A methionine lies exposed on a helix near the N-terminus of the target, an HTH arsR-type domain-containing protein from Methanobrevibacter. With nearby isoleucine and leucine side chains, it forms a nonpolar strip bordered by charged and polar residues.

Target sequence: MDIKDDMRIISLLLRSKKRVEVLKSLEFEDKIPSKISKDIGDNSNHVSKYLKSLKDADLVVCLNEEDNRYRFYSITDKGSYYLKQVKDKYE

The starting design was a 94-residue minibinder: NINLDEEDKKFVEDASAVIYKLIRQKILNNIEEFKKILEKFREEGVLDDEEKEKILKIVKGEPSEEKAEKVMKVFDTIEPRLTKIFVKVMKKRQ

Predicted complex (target, then binder):
Amino acid sequence: MDIKDDMRIISLLLRSKKRVEVLKSLEFEDKIPSKISKDIGDNSNHVSKYLKSLKDADLVVCLNEEDNRYRFYSITDKGSYYLKQVKDKYE
Amino acid sequence: NINLDEEDKKFVEDASAVIYKLIRQKILNNIEEFKKILEKFREEGVLDDEEKEKILKIVKGEPSEEKAEKVMKVFDTIEPRLTKIFVKVMKKRQ
Repeated sequence: MDIKDDMRIISLLLRSKKRVEVLKSLEFEDKIPSKISKDIGDNSNHVSKYLKSLKDADLVVCLNEEDNRYRFYSITDKGSYYLKQVKDKYE
Repeated sequence: NINLDEEDKKFVEDASAVIYKLIRQKILNNIEEFKKILEKFREEGVLDDEEKEKILKIVKGEPSEEKAEKVMKVFDTIEPRLTKIFVKVMKKRQ
């Protein structure tokens, strides 16, 4: 992992408390978007946007992309690594 | 001022602090990755060859907290140049 990738991902997460909350919601359990929405107190459209950006950065993965109805999301090792680095900036 | 408002300045400061923490961890736990970062900083003009060699001399041998602290003190002397890179990355998103 190069330092520019570190900078890009740290920037993404420090700009968005909600994206960090999504990662926290997934830290210990894979979840469908409706469960994530309940965990972070946000609507499904916003959660879909957060998940897309986190997935594009390889911080989460969709476990069953072919099943549009029940898409489980999992935090990746990369996601856990960066969550650990920014977590204390959000109390 | 490098075209940042107060909120952007705090954001860059917070991001920089996290990045410095990561670099320090690499000095202690992954020296080969740290050396790659050091070369990247030289390529970007953040530090010159003399500064790079000074840091490489400090980290020779077994990693230690004392070596990591010495390197971070050197980074303190080049902090304005490091901030330049952080702003560059942030500015692309603004």

Every structure and every verdict on binding here was computed, and none was measured. Each trial made a substitution in the incumbent, the best design up to that point, and was judged against it.

The first trial, I37T, altered an isoleucine in binder helix 2 that rested on target I3. The variant was expected to be a much stronger binder and became the incumbent. T37 kept the I3 contact, binder K40 joined it there, and binder K26 gained a hydrogen bond to the backbone of target M1, while binder V18 lost target Q85. The smaller side chain may have let the target's N-terminus settle closer.

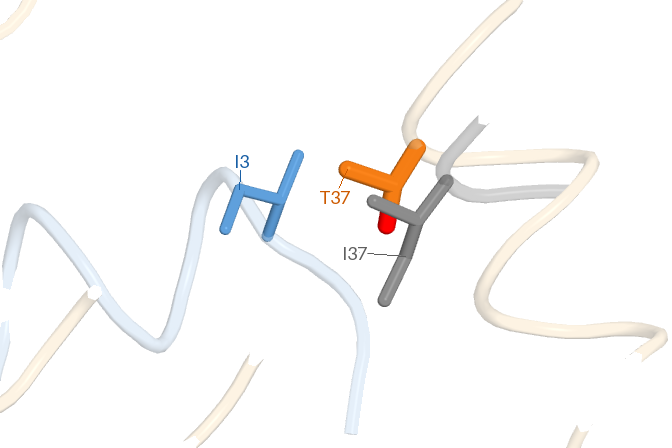
I37T beside target I3, with the old side chain in gray, the new one in orange and the target in blue. Each close-up shows one of several predicted models, with close polar atoms joined by dashes; the description keeps to bonds found in a majority of the models.

I23F replaced a helix 1 isoleucine that also leaned on target I3. It was predicted to weaken binding severely and was dropped. No reliable bound arrangement emerged, so the cause is conjecture, but a rigid aromatic ring may not fit the space that isoleucine filled.

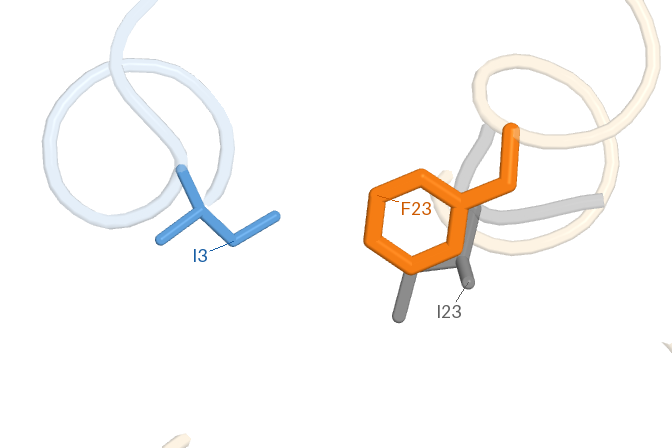
I23F, shown with target I3.

In helix 1, I19E put a carboxylate where isoleucine had met target D6, M7 and I10. This was computed to be highly unfavorable, and I19 stayed. The variant could not be placed on the target with confidence. Burying a negative charge among nonpolar side chains, close to the acidic D6, would probably be costly.

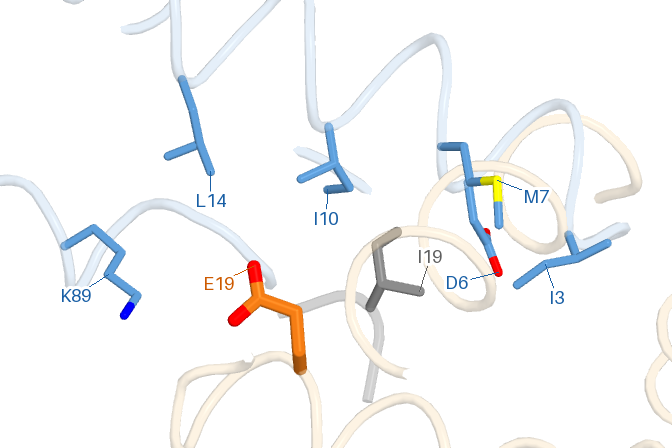
I19E laid onto the earlier design's pose, among target I3, D6, M7, I10, L14 and K89.

K91N exchanged a helix 4 lysine that only grazed target R15. Predicted binding was about the same, and the incumbent stood. Asparagine was just as marginal a neighbor of R15, suggesting that this position contributed little.

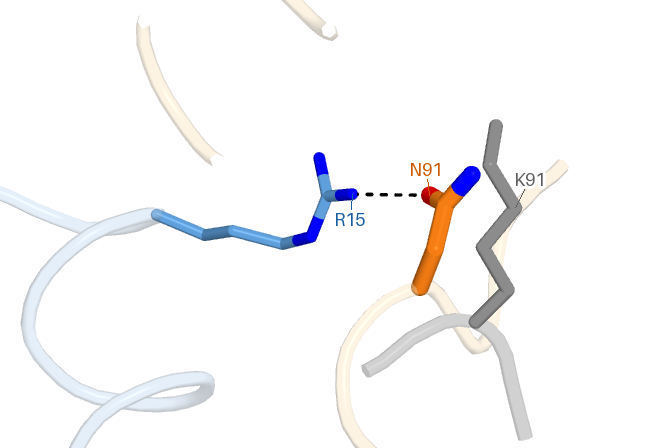
K91N near target R15.

A15L enlarged a helix 1 alanine that scarcely reached target I10 and L14. The substitution was predicted to strengthen binding and was carried forward with I37T. Leucine nestled against both residues, and binder D14 gained packing against target L14 and K89. The added carbons likely filled a gap over the nonpolar strip, shielding more of it from water.

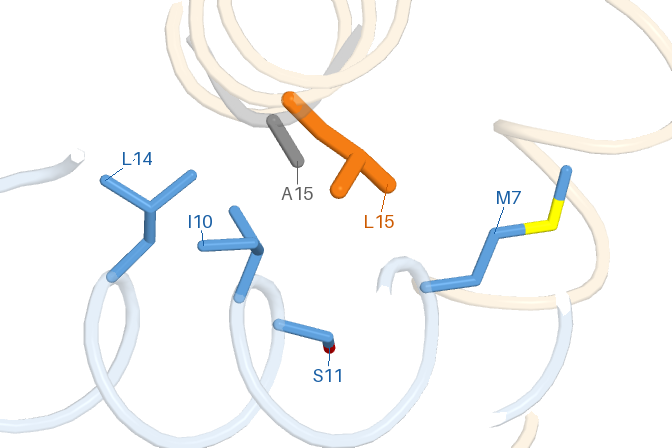
A15L facing target M7, I10, S11 and L14.

L15F then swapped that leucine, seated on target I10 and L14, for an aromatic residue. It was predicted to be tolerated without clear benefit, so leucine remained. The ring kept those contacts and extended to target M7 and S11, but binder D14 came away from target L14. Leucine had perhaps already captured most of the benefit of filling this space.

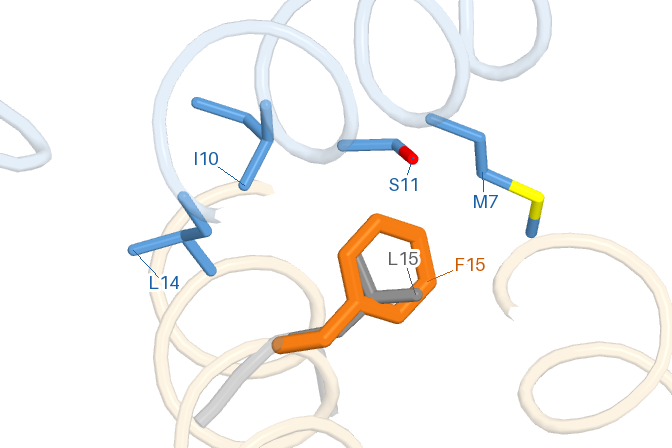
L15F with target M7, I10, S11 and L14.

Next door in helix 1, D14E lengthened an aspartate that lay against target L14 and K89 and formed a salt bridge with the latter. The change was computed to be neutral and was not kept. Glutamate touched K89 without the salt bridge and left L14, while binder L15 gained target S11. Either these shifts offset each other or the salt bridge was worth little.

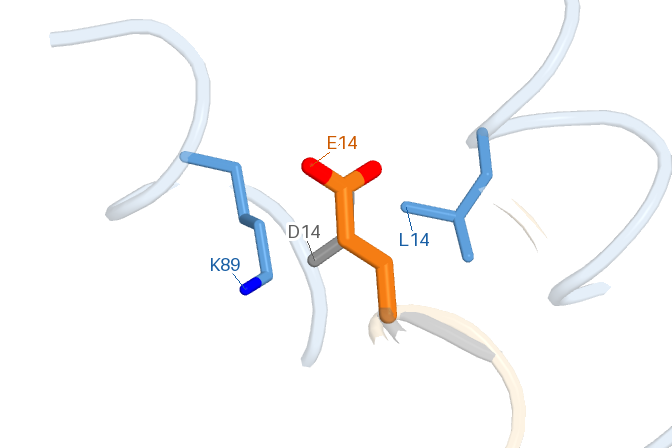
D14E alongside target L14 and K89.

V89Y changed a helix 4 valine whose side chain met target M7 and whose backbone hydrogen-bonded to target R15. The variant was expected to bind about as well as the incumbent, which was retained. Tyrosine preserved both interactions and reached target R8, but binder F41 lost M7, so one contact may simply have been traded for another.

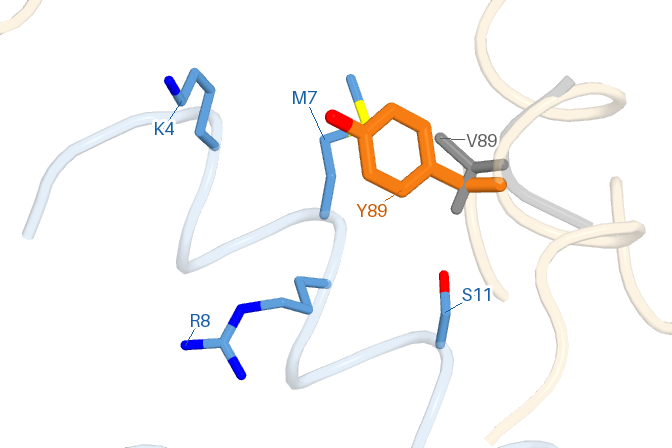
V89Y amid target K4, M7, R8 and S11.

K40W placed tryptophan in helix 2, where the incumbent's lysine only brushed target I3. Predicted binding hardly moved, and the substitution was set aside. The ring covered target I3, K4 and M7. However, binder I19 lost target I10, binder F41 lost target M7, and the backbone of binder M90 lost its hydrogen bond to target R15. The local gain was plausibly cancelled elsewhere.

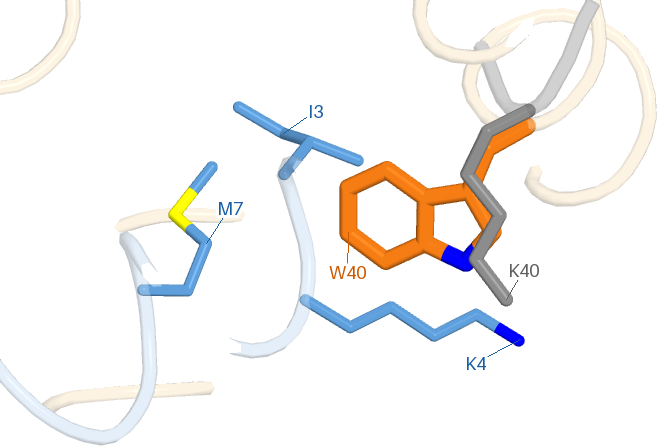
K40W with target I3, K4 and M7.

Also in helix 2, E33H replaced a glutamate lying against target M1 and D2. The result was expected to be a weaker binder and was discarded. Histidine stayed on M1 and hydrogen-bonded to its backbone but left D2, which formed a salt bridge with binder K40. Binder I19 lost target I10. New polar contacts may not have repaid the lost packing, although that I10 contact had also vanished in K40W with no net penalty.

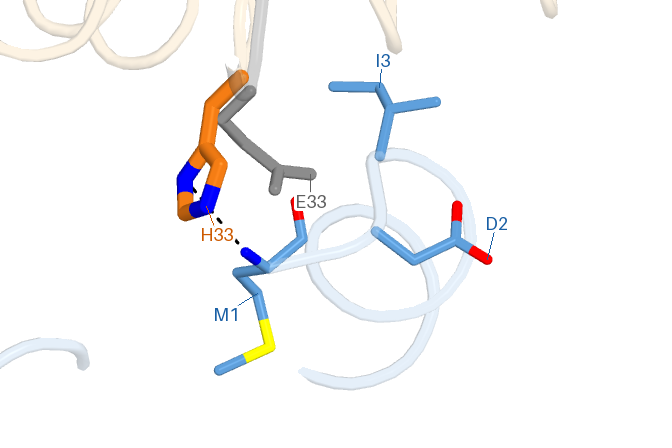
E33H next to target M1, D2 and I3.

L22F introduced a ring at a helix 1 leucine that contacted target D6, I10 and Q85. It was predicted to be very damaging, and leucine was kept. Phenylalanine added target Y81 and Y82 to those contacts, yet binder L15 lost target L14 and binder I19 lost target I10. The ring may have acted as a wedge, lifting helix 1 from the nonpolar strip.

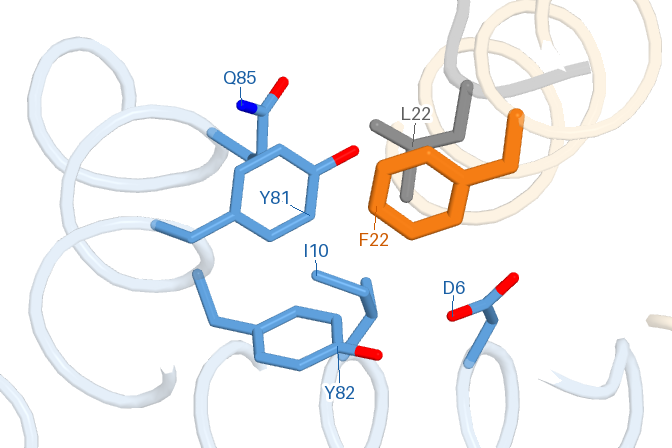
L22F among target D6, I10, Y81, Y82 and Q85.

Q25E added a negative charge at a helix 1 position in faint contact with target Y81 and Q85. Computed binding was essentially unchanged, leaving the incumbent in place. Glutamate remained at the fringe of both residues, where water could presumably solvate its charge. Binder I19 again lost target I10, so that loss alone seems a poor guide to outcome.

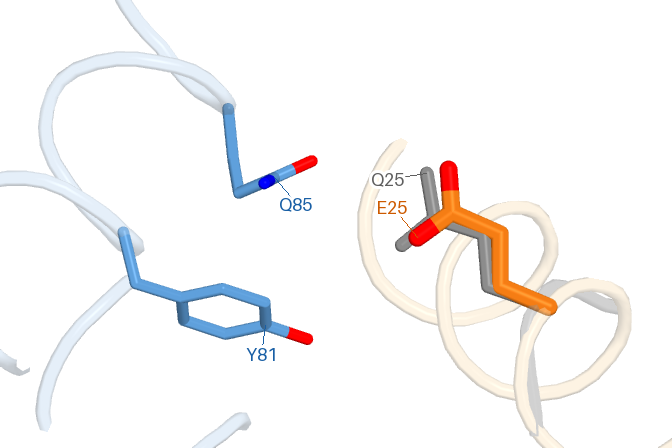
Q25E near target Y81 and Q85.

A17L enlarged a helix 1 alanine that skimmed target K89. It was predicted to be merely tolerated and was not adopted. Leucine engaged K89 no more than alanine had. Unlike binder position 15, this position apparently had no nonpolar target surface within reach.

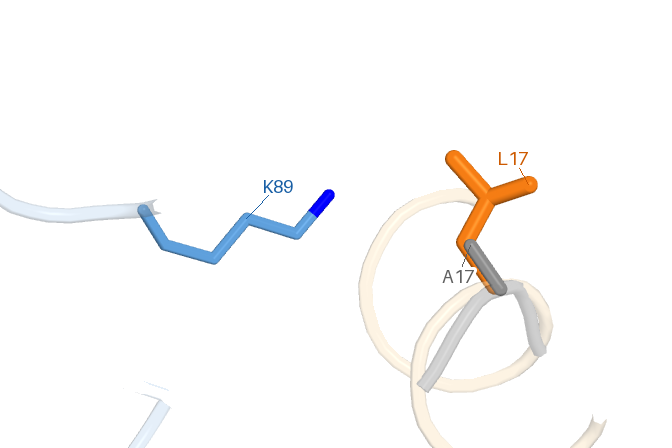
A17L beside target K89.

K21R replaced a helix 1 lysine at the very edge of target Q85. The variant was expected to be neither a stronger nor a weaker binder, so lysine stayed. Arginine hydrogen-bonded to the Q85 backbone and formed a salt bridge with target D88, while binder I19 lost target I10. Polar pairs at a rim compete with water, which may explain the small return.

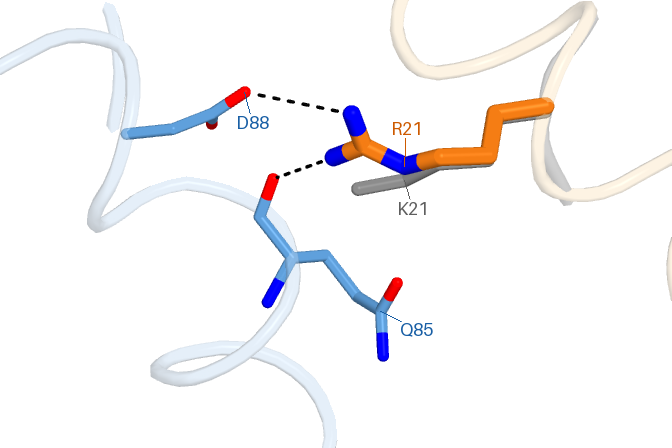
K21R with target Q85 and D88.

F11S removed a helix 1 ring that spanned target S11, L14 and R15. This was computed to be unfavorable, and phenylalanine was retained. The binder's new serine made only glancing contact with L14, and binder I19 lost target I10. Binder M90 picked up target S11 and R15, and binder K40 reached target K4, but these contacts seemingly could not replace the ring's broad surface.

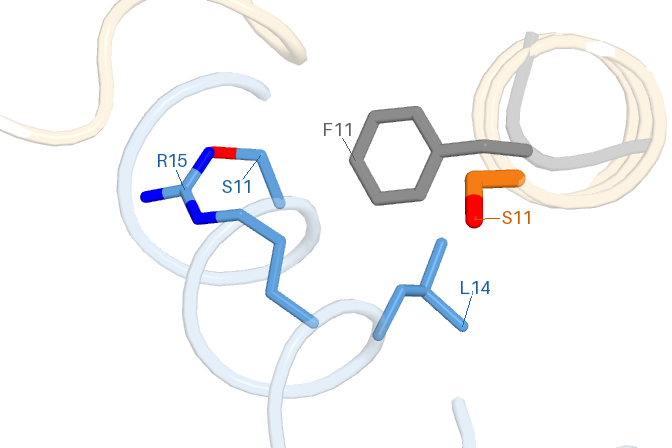
Binder substitution F11S opposite target S11, L14 and R15.

L22H revisited the helix 1 leucine set against target D6, I10 and Q85. It was predicted to weaken binding sharply and was rejected. No trustworthy model of the complex resulted. Since phenylalanine also fared badly, the position may suit leucine's branched shape better than a flat ring, with histidine's polarity a possible further cost.

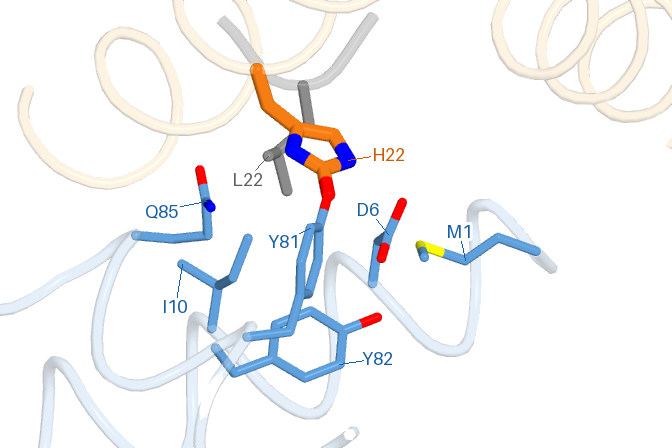
L22H among target M1, D6, I10, Y81, Y82 and Q85.

The best design overall was I37T/A15L, which had a confidently modelled interface and was expected to be a much stronger binder than the start.

Final sequence: NINLDEEDKKFVEDLSAVIYKLIRQKILNNIEEFKKTLEKFREEGVLDDEEKEKILKIVKGEPSEEKAEKVMKVFDTIEPRLTKIFVKVMKKRQ

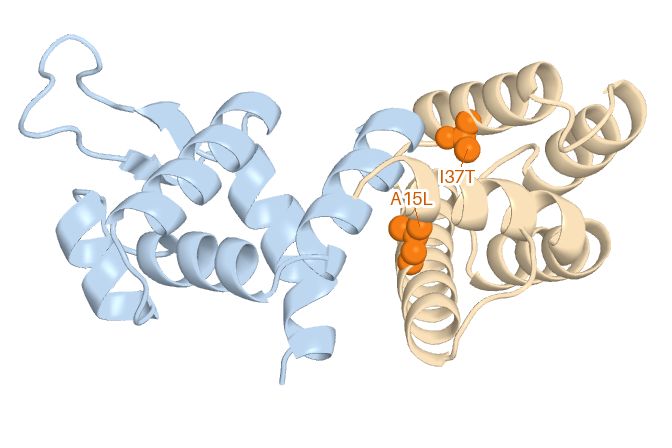
The whole final complex, with the target in pale blue, the binder in pale orange and the I37T/A15L side chains as orange spheres.

The predictions favored a binder whose helix 1 covers the target's strip of I3, M7, I10 and L14 with well-fitted nonpolar side chains. On the binder, that meant a large hydrophobic residue such as phenylalanine at 11, leucine or phenylalanine over alanine at 15, and branched aliphatic residues at 19, 22 and 23. Near the target's N-terminus, they preferred threonine to isoleucine at binder position 37 and glutamate to histidine at 33. In the final model, binder K26 also bridged to target D6, and binder F41, I85 and V89 surrounded target M7, although of these only V89 was varied.

Changes at binder positions 14, 17, 21, 25, 40, 89 and 91 brought no clear predicted gain, even when they added contacts. What the predictions advised against was a negative charge at 19, rings at 22 or 23, and a small polar residue at 11.